Designing a minibinder for the nucleoid-associated protein SAV_4556

An exposed strand edge offers backbone hydrogen bonds, while the leucines and valines around it offer a greasy surface bordered by charges. This site on the nucleoid-associated protein SAV_4556 presents both kinds of chemistry to a minibinder of just 74 residues.

Target sequence: MIPGGGQPNMQQLLQQAQKMQQDLANAQEELARTEVEGQAGGGLVKATVTGSGELRALVIDPKAVDPEDTETLADLVVAAVQAANENAQALQQQKLGPLAQGLGGGGIPGLPF

Starting binder: SELEELLKALQDDNALSVVLGILLANVAQRPDGETITIEVAGVEFEVDSSNKEDVAKRIWEVIAEELAKKRKSS

Structure prediction before any mutation:
């Protein structure tokens, strides 16, 4: 009986899976520290989120605060945050898309060992 | 509590309730120790999980003061 009944290909596959998981974790960490901005009302409200979608800053210009039209302020805040989130989603696709294709998209036919 | 009283007062103004709702929701999602920078009408705050209620109250006061100034000047 040959010691190490596990094939070397199986151990190499497990090591490759760990590396891919580490690469994914590294990309997600990079996204978490990268910032993107969205704005609304010509810059009256600006939102900054991370590539992971976490809000980092919100700037409301005093001109956005109008006692006769407070509904516009609400709309501007929502629009600025949505614009920032859209930019974060685009960044996520740029950074994670290649990794997701390697994991689940079938980008490499067969599994080379 | 003071947060419940603040939220009741904000029900009279949809814009303020939306702004504070977004801020509180995002602070609640934060890991401990990370901050969000908020600037409202030139007043800057750093908000984290430990000071979020105090800062939300202060943000409300700044917005209310700005609204009051503009109602008097118009």
């Amino acid at each position: 009986m040959i010691p190490g009944g596990g094939q070397p290909n199986m151990q190499q596959l497990l090591q490759q899976a760990q590396k891919m998981q580490q690469d994914l974790a590294n990309a997600q960490e990079e996204l978490a520290r990268t910032e993107v901005e969205g704005q609304a009302g010509g810059g009256l409200v600006k939102a900054t989120v991370t590539g992971s979608g976490e809000l980092r800053a919100l700037v409301i210009d005093p001109k956005a605060v109008d006692p006769e039209d407070t509904e516009t302020l609400a709309d501007l805040v929502v629009a600025a945050v949505q614009a920032a989130n859209e930019n974060a989603q685009a960044l996520q696709q740029q950074k994670l898309g290649p990794l997701a294709q390697g994991l689940g998209g079938g980008g490499i036919p067969g599994l080379p060992f | 509590s003071e947060l419940e009283e603040l939220l009741k007062a904000l029900q009279d103004d949809n814009a303020l309730s939306v702004v504070l709702g977004i801020l509180l929701a995002n602070v609640a999602q934060r890991p401990d120790g990370e901050t969000i920078t908020i600037e409202v009408a030139g007043v800057e705050f750093e908000v984290d999980s430990s000071n979020k209620e105090d800062v939300a109250k202060r943000i409300w006061e700044v917005i209310a003061e700005e609204l009051a100034k503009k109602r008097k000047s118009s």

All structures and binding outcomes here are computed, and none has been checked by experiment. Each mutant is made from the parent sequence, the best design so far, and compared with it. Target residues are labelled as such; all others belong to the binder.

The first mutant swaps Val19 to Phe, Thr37 to Ser and Lys70 to Arg. Val19 rests on target Leu73 and Val77, Thr37 pairs with the target strand, and Lys70 hydrogen-bonds to the backbone of target Pro62 and Val65. True or false: these swaps cost binding?

Prediction: True, binding is lost, and no reliable complex emerges. Phenylalanine may be too bulky here, but its effect cannot be separated from the others.

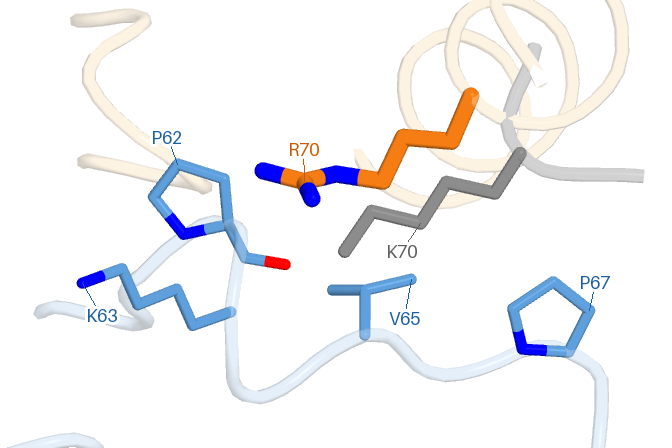
Lys70 to Arg, overlaid on the parent pose near target Pro62 and Val65, with the old side chain gray, the new one orange and target residues blue. Here and below, any dashes link polar atoms that lie close in one sampled model; the description keeps to bonds found in a majority of the models.

Now take Leu23 to Asp, Asn26 to Arg and Ile36 to Leu. Leu23 touches target Leu58, and the other two meet target Leu55. Is this positive, negative or null for affinity?

Prediction: Strongly negative, most likely. The binder finds no convincing position, plausibly because charges are costly to bury against leucines.

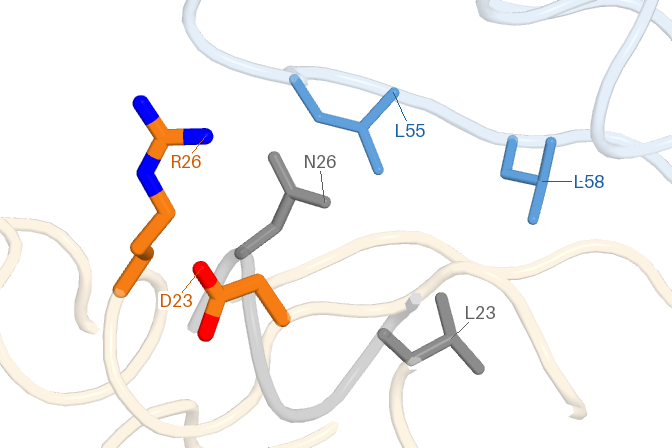
Asn26 to Arg and Leu23 to Asp, overlaid on the parent pose beside target Leu55 and Leu58.

Consider Glu39 to Asp, Val40 to Leu and Leu67 to Glu. Glu39 makes backbone hydrogen bonds with target Leu58 and Ile60, Val40 touches target Ile60, and Leu67 covers target Val65 and Pro67. How should this mutant rank?

Prediction: About level with the parent sequence, which is kept. Asp39 and Leu40 preserve their contacts, while Glu67 retains target Pro67. Arg30 loses its salt bridge to target Glu54, and Lys70 loosens its hold on target Pro62 and Val65, apparently at little net cost.

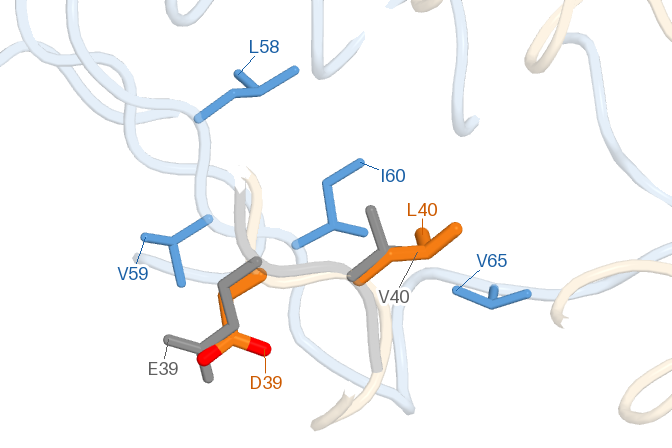
Glu39 to Asp and Val40 to Leu along target Leu58, Val59 and Ile60.

Ile36 lies against target Leu55, Glu39 against target Val59, and Ala41 against target Pro62. How do Ile36 to Gln, Glu39 to Phe and Ala41 to Val alter the interaction?

Prediction: It is greatly diminished, with no dependable binding geometry. Polarity at 36 or added bulk at 39 and 41 may upset the strand pairing.

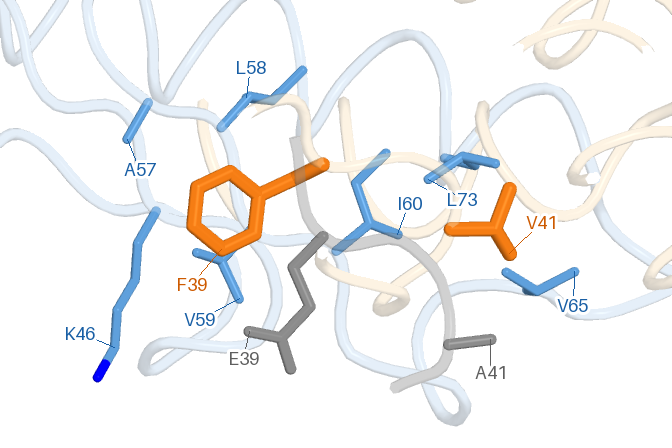
Glu39 to Phe and Ala41 to Val, superimposed on the parent pose near target Val59 and Ile60.

Another mutant combines Glu34 to Arg, Glu39 to Met and Ala41 to Glu. Glu34 sits near the like charge of target Glu54, while Glu39 and Ala41 bond to the target backbone. True or false: binding suffers?

Prediction: True, and severely. The complex is uncertain, so any relief of repulsion at 34 seems to be outweighed.

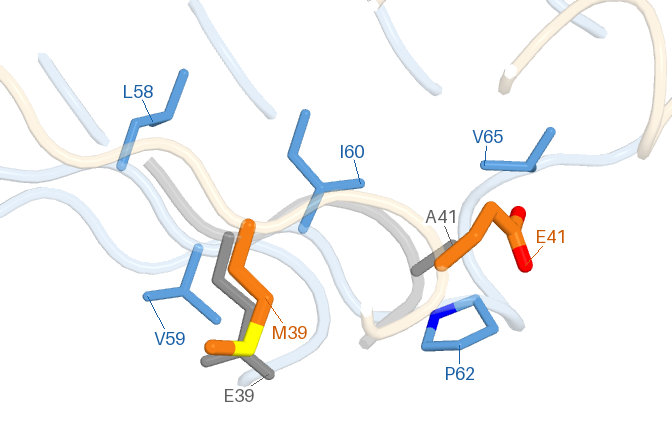
Glu39 to Met and Ala41 to Glu near target Val59, Ile60 and Pro62.

Try Ile36 to Leu, Glu39 to Thr and Lys70 to Leu, replacing residues that touch target Leu55, Val59 and Pro67, respectively. Would you rate this positive, negative or null?

Prediction: Negative, most likely, with no settled placement. Leucine cannot supply lysine's side-chain hydrogen bonds, which may contribute.

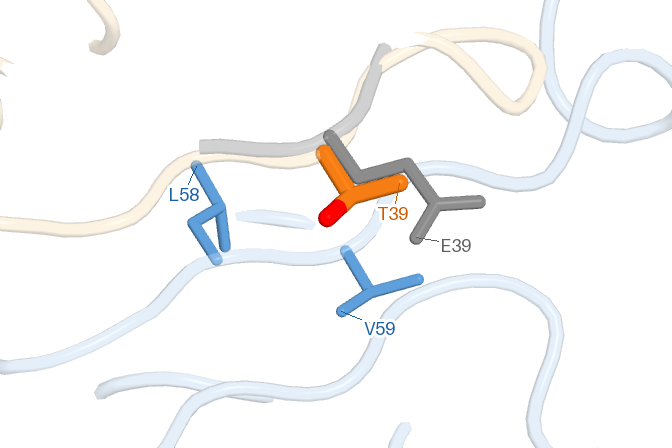
Glu39 to Thr beside target Leu58 and Val59.

Ile38 grazes target Leu58, while Glu66 and Lys70 both lean on target Val65. Where does a mutant with Ile38 to Tyr, Glu66 to Tyr and Lys70 to Ile rank?

Prediction: Far below the parent sequence. No trustworthy complex forms; crowding by the rings and loss of lysine's amino group are both possible causes.

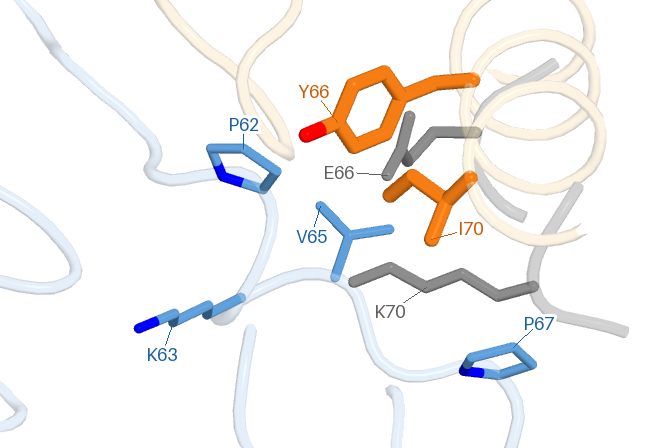
Lys70 to Ile and Glu66 to Tyr, overlaid on the parent pose near target Pro62, Val65 and Pro67.

Next come Leu6 to Tyr, Ala15 to Pro and Ile38 to Val. Leu6 has no steady target contact, Ala15 brushes target Thr70, Glu71 and Ala74, and Ile38 just reaches target Leu58. What happens to the interaction?

Prediction: It is enhanced, and this mutant becomes the parent sequence. Pro15 now nestles against the residues alanine only brushed, although Asp13 loses its hydrogen bond to target Thr70. Tyr6 and Val38 add no contacts, so the proline ring is a plausible but unproven source of the gain.

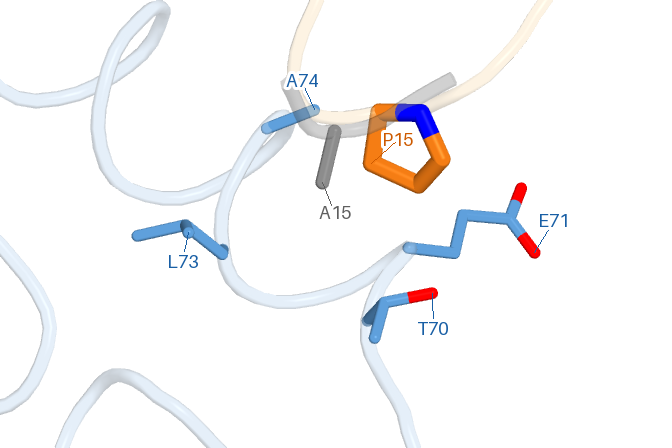
Ala15 to Pro beside target Thr70, Glu71, Leu73 and Ala74.

In this parent sequence, Asn26 touches target Leu55, Thr37 pairs with target Arg56 and Leu58, and Val38 skims target Leu58. True or false: Asn26 to Leu, Thr37 to Lys and Val38 to Trp weaken binding?

Prediction: True, by a wide margin, and the binder's position is unresolved. Like tyrosine earlier, tryptophan may be too large for position 38.

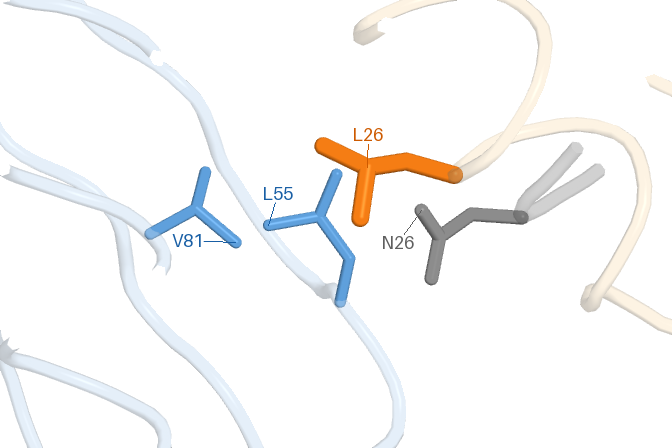
Asn26 to Leu, superimposed on the parent pose near target Leu55 and Val81.

Arg30 hydrogen-bonds to the backbone of target Leu55, while Leu67 and Lys70 contact target Val65 and Pro67. Are Arg30 to Phe, Leu67 to Arg and Lys70 to Tyr together positive, negative or null?

Prediction: Very negative, most likely. No clear docking emerges, perhaps because hydrogen bonds are disturbed at both ends of the site.

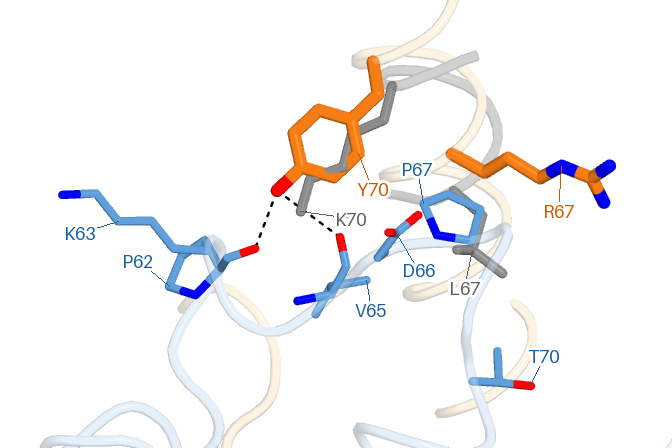
Lys70 to Tyr and Leu67 to Arg near target Pro62, Val65 and Pro67.

Suppose the swaps are Glu39 to Val, Val40 to Met and Arg71 to Trp. The old residues touch target Val59, Ile60 and Pro67, respectively. How does this mutant rank?

Prediction: Below the parent sequence. With no reliable bound structure, the contacts cannot say why.

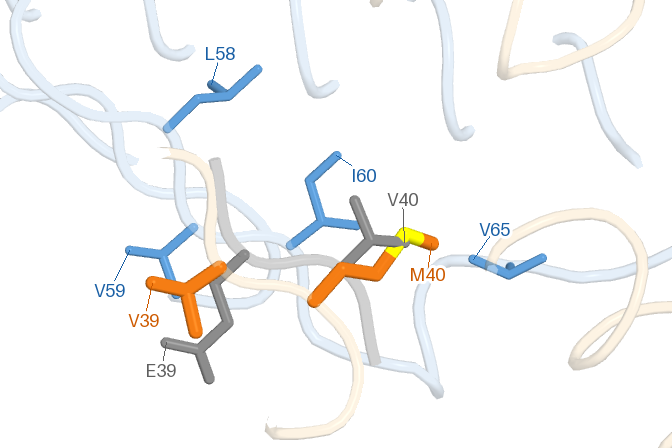
Glu39 to Val and Val40 to Met along target Leu58, Val59 and Ile60.

Val19 currently meets target Val77, Leu67 covers target Val65 and Pro67, and Ser74 makes no lasting contact. How do Val19 to Ile, Leu67 to Ile and Ser74 to Gln alter the interaction?

Prediction: It is strengthened, and all three swaps carry forward. Ile19 reaches target Leu73 as well as Val77, Ile67 keeps leucine's partners, and Gln74 grazes target Pro67 and Glu68, though Lys70 stops packing against target Val65. The extra carbon at 19 may fill space without phenylalanine's bulk.

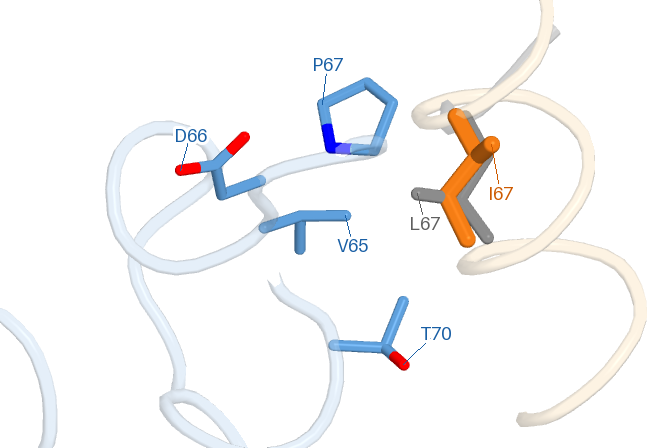
Leu67 to Ile beside target Val65 and Pro67.

Now swap Ile22 to Leu, Glu66 to Ala and Ile67 to Val. Ile22 rests on target Val81, Glu66 on target Pro62 and Val65, and Ile67 on target Val65 and Pro67. True or false: this costs binding?

Prediction: True, much binding is lost. Leu22 and Ala66 make only glancing contacts, and Val67 misses target Val65, suggesting that the interface is too loosely filled.

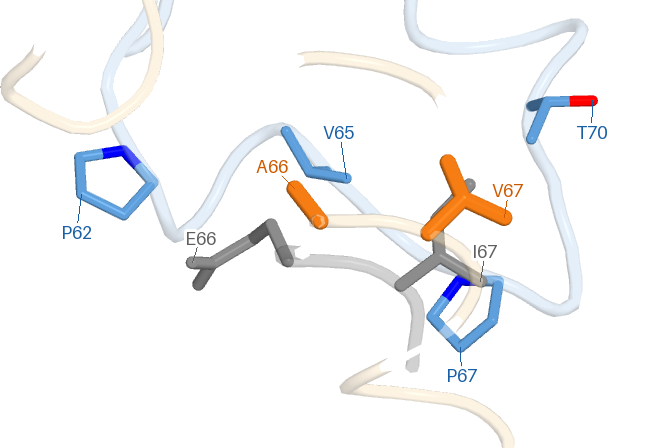
Ile67 to Val and Glu66 to Ala near target Pro62, Val65 and Pro67.

Leu23 lightly touches target Leu55, Ile36 presses against it, and Lys70 bonds to the backbone of target Pro62 and Val65. How would you rate Leu23 to Ile, Ile36 to Val and Lys70 to Tyr for affinity?

Prediction: Strongly negative, most likely. Ile23 meets target Leu58 and Val36 keeps target Leu55, but Tyr70 only rests on target Pro67, and Ile67 leaves target Val65. New packing by Leu16 and Thr37 apparently cannot offset these losses, including lysine's hydrogen bonds.

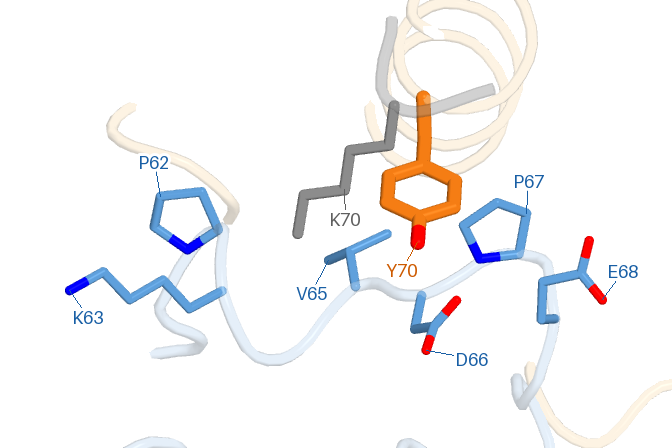
Lys70 to Tyr near target Pro62, Val65 and Pro67.

Consider Leu16 to Glu, Val40 to Ile and Glu46 to Val. Val40 touches target Ile60, while the others have no steady target partner. Where does this mutant rank?

Prediction: Above the parent sequence, which it replaces. Ile40 stays on target Ile60, Arg30 gains packing against target Leu55, and Ile67 loses target Val65. Glu16 and Val46 make no steady contact. The contacts do not clearly explain the gain, though valine's preference for strands may steady the binder.

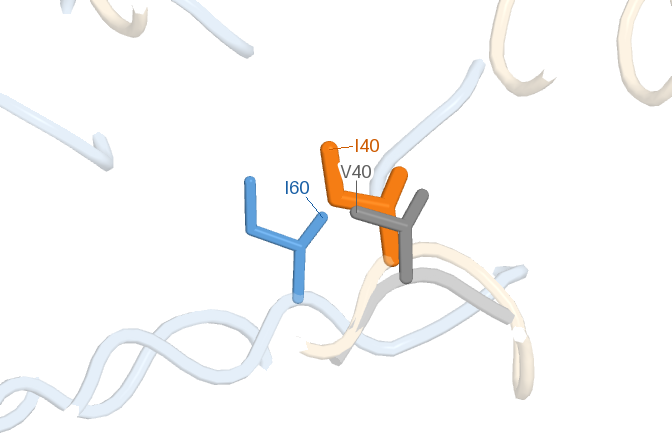
Val40 to Ile beside target Ile60.

Gln29 has no regular target contact, Glu39 pairs with the target strand and touches target Val59, and Glu66 meets target Val65. What do Gln29 to Lys, Glu39 to Ile and Glu66 to Leu do to the interaction?

Prediction: It is sharply diminished. Ile39 keeps its contacts and Leu66 adds target Pro62, but Ala41 loses its backbone bond to target Ile60, and Ile19 leaves target Ile60 and Val77. The binder may have shifted into a poorer fit.

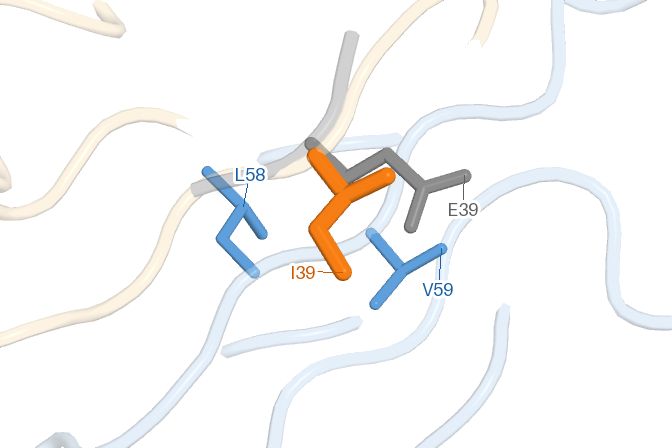
Glu39 to Ile beside target Leu58 and Val59.

Take Pro31 to Arg, Ile36 to Leu and Lys70 to Leu. Pro31 lacks a steady target partner, Ile36 covers target Leu55, and Lys70 bonds to target Pro62 and Val65. True or false: binding falls?

Prediction: True, steeply, with no credible complex. Leucines at 36 and 70 also appeared together in an earlier losing mutant, casting suspicion on the pair without isolating either.

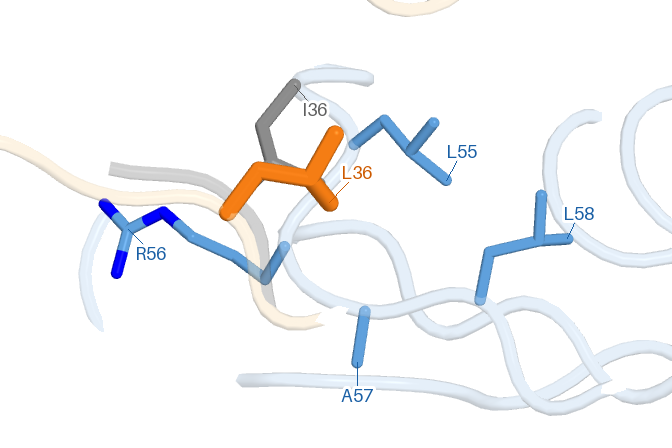
Ile36 to Leu beside target Leu55, Arg56, Ala57 and Leu58.

The best design carries Leu6 to Tyr, Ala15 to Pro, Leu16 to Glu, Val19 to Ile, Ile38 to Val, Val40 to Ile, Glu46 to Val, Leu67 to Ile and Ser74 to Gln. Its interface is confidently modelled, and its predicted binding is far better than the starting binder's.

Final binder: SELEEYLKALQDDNPESVILGILLANVAQRPDGETITVEIAGVEFVVDSSNKEDVAKRIWEVIAEEIAKKRKSQ

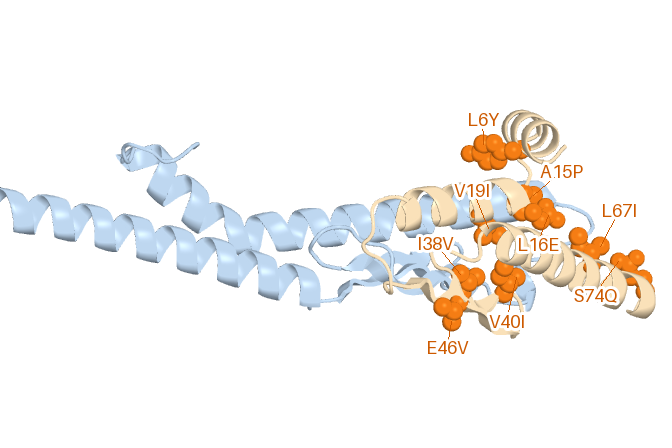
The final complex, with the target pale blue, the binder pale orange and side chains changed from the start as orange spheres.

The predictions favor a binder that pairs with target Arg56, Leu58 and Ile60 through the backbones of Thr37, Glu39 and Ala41. Around that pairing they favor moderately sized nonpolar side chains: Pro15, Ile19 and Ile22 along the target helix, Ile36 on target Leu55, Ile40 on target Ile60 and Ile67 on target Pro67. Arg30 and Lys70 hydrogen-bond to the target backbone at opposite ends of the site, while Asn26 and Glu66 cover target Leu55 and Val65, respectively.

Because the swaps come in groups, single-position lessons remain inferences. Still, the predictions favor keeping Ile36, Lys70, an acidic residue at 39 and a small one at 41, and avoiding aromatic rings at 19 and 38, charges at 23 and 26, and shortening 66 and 67 together.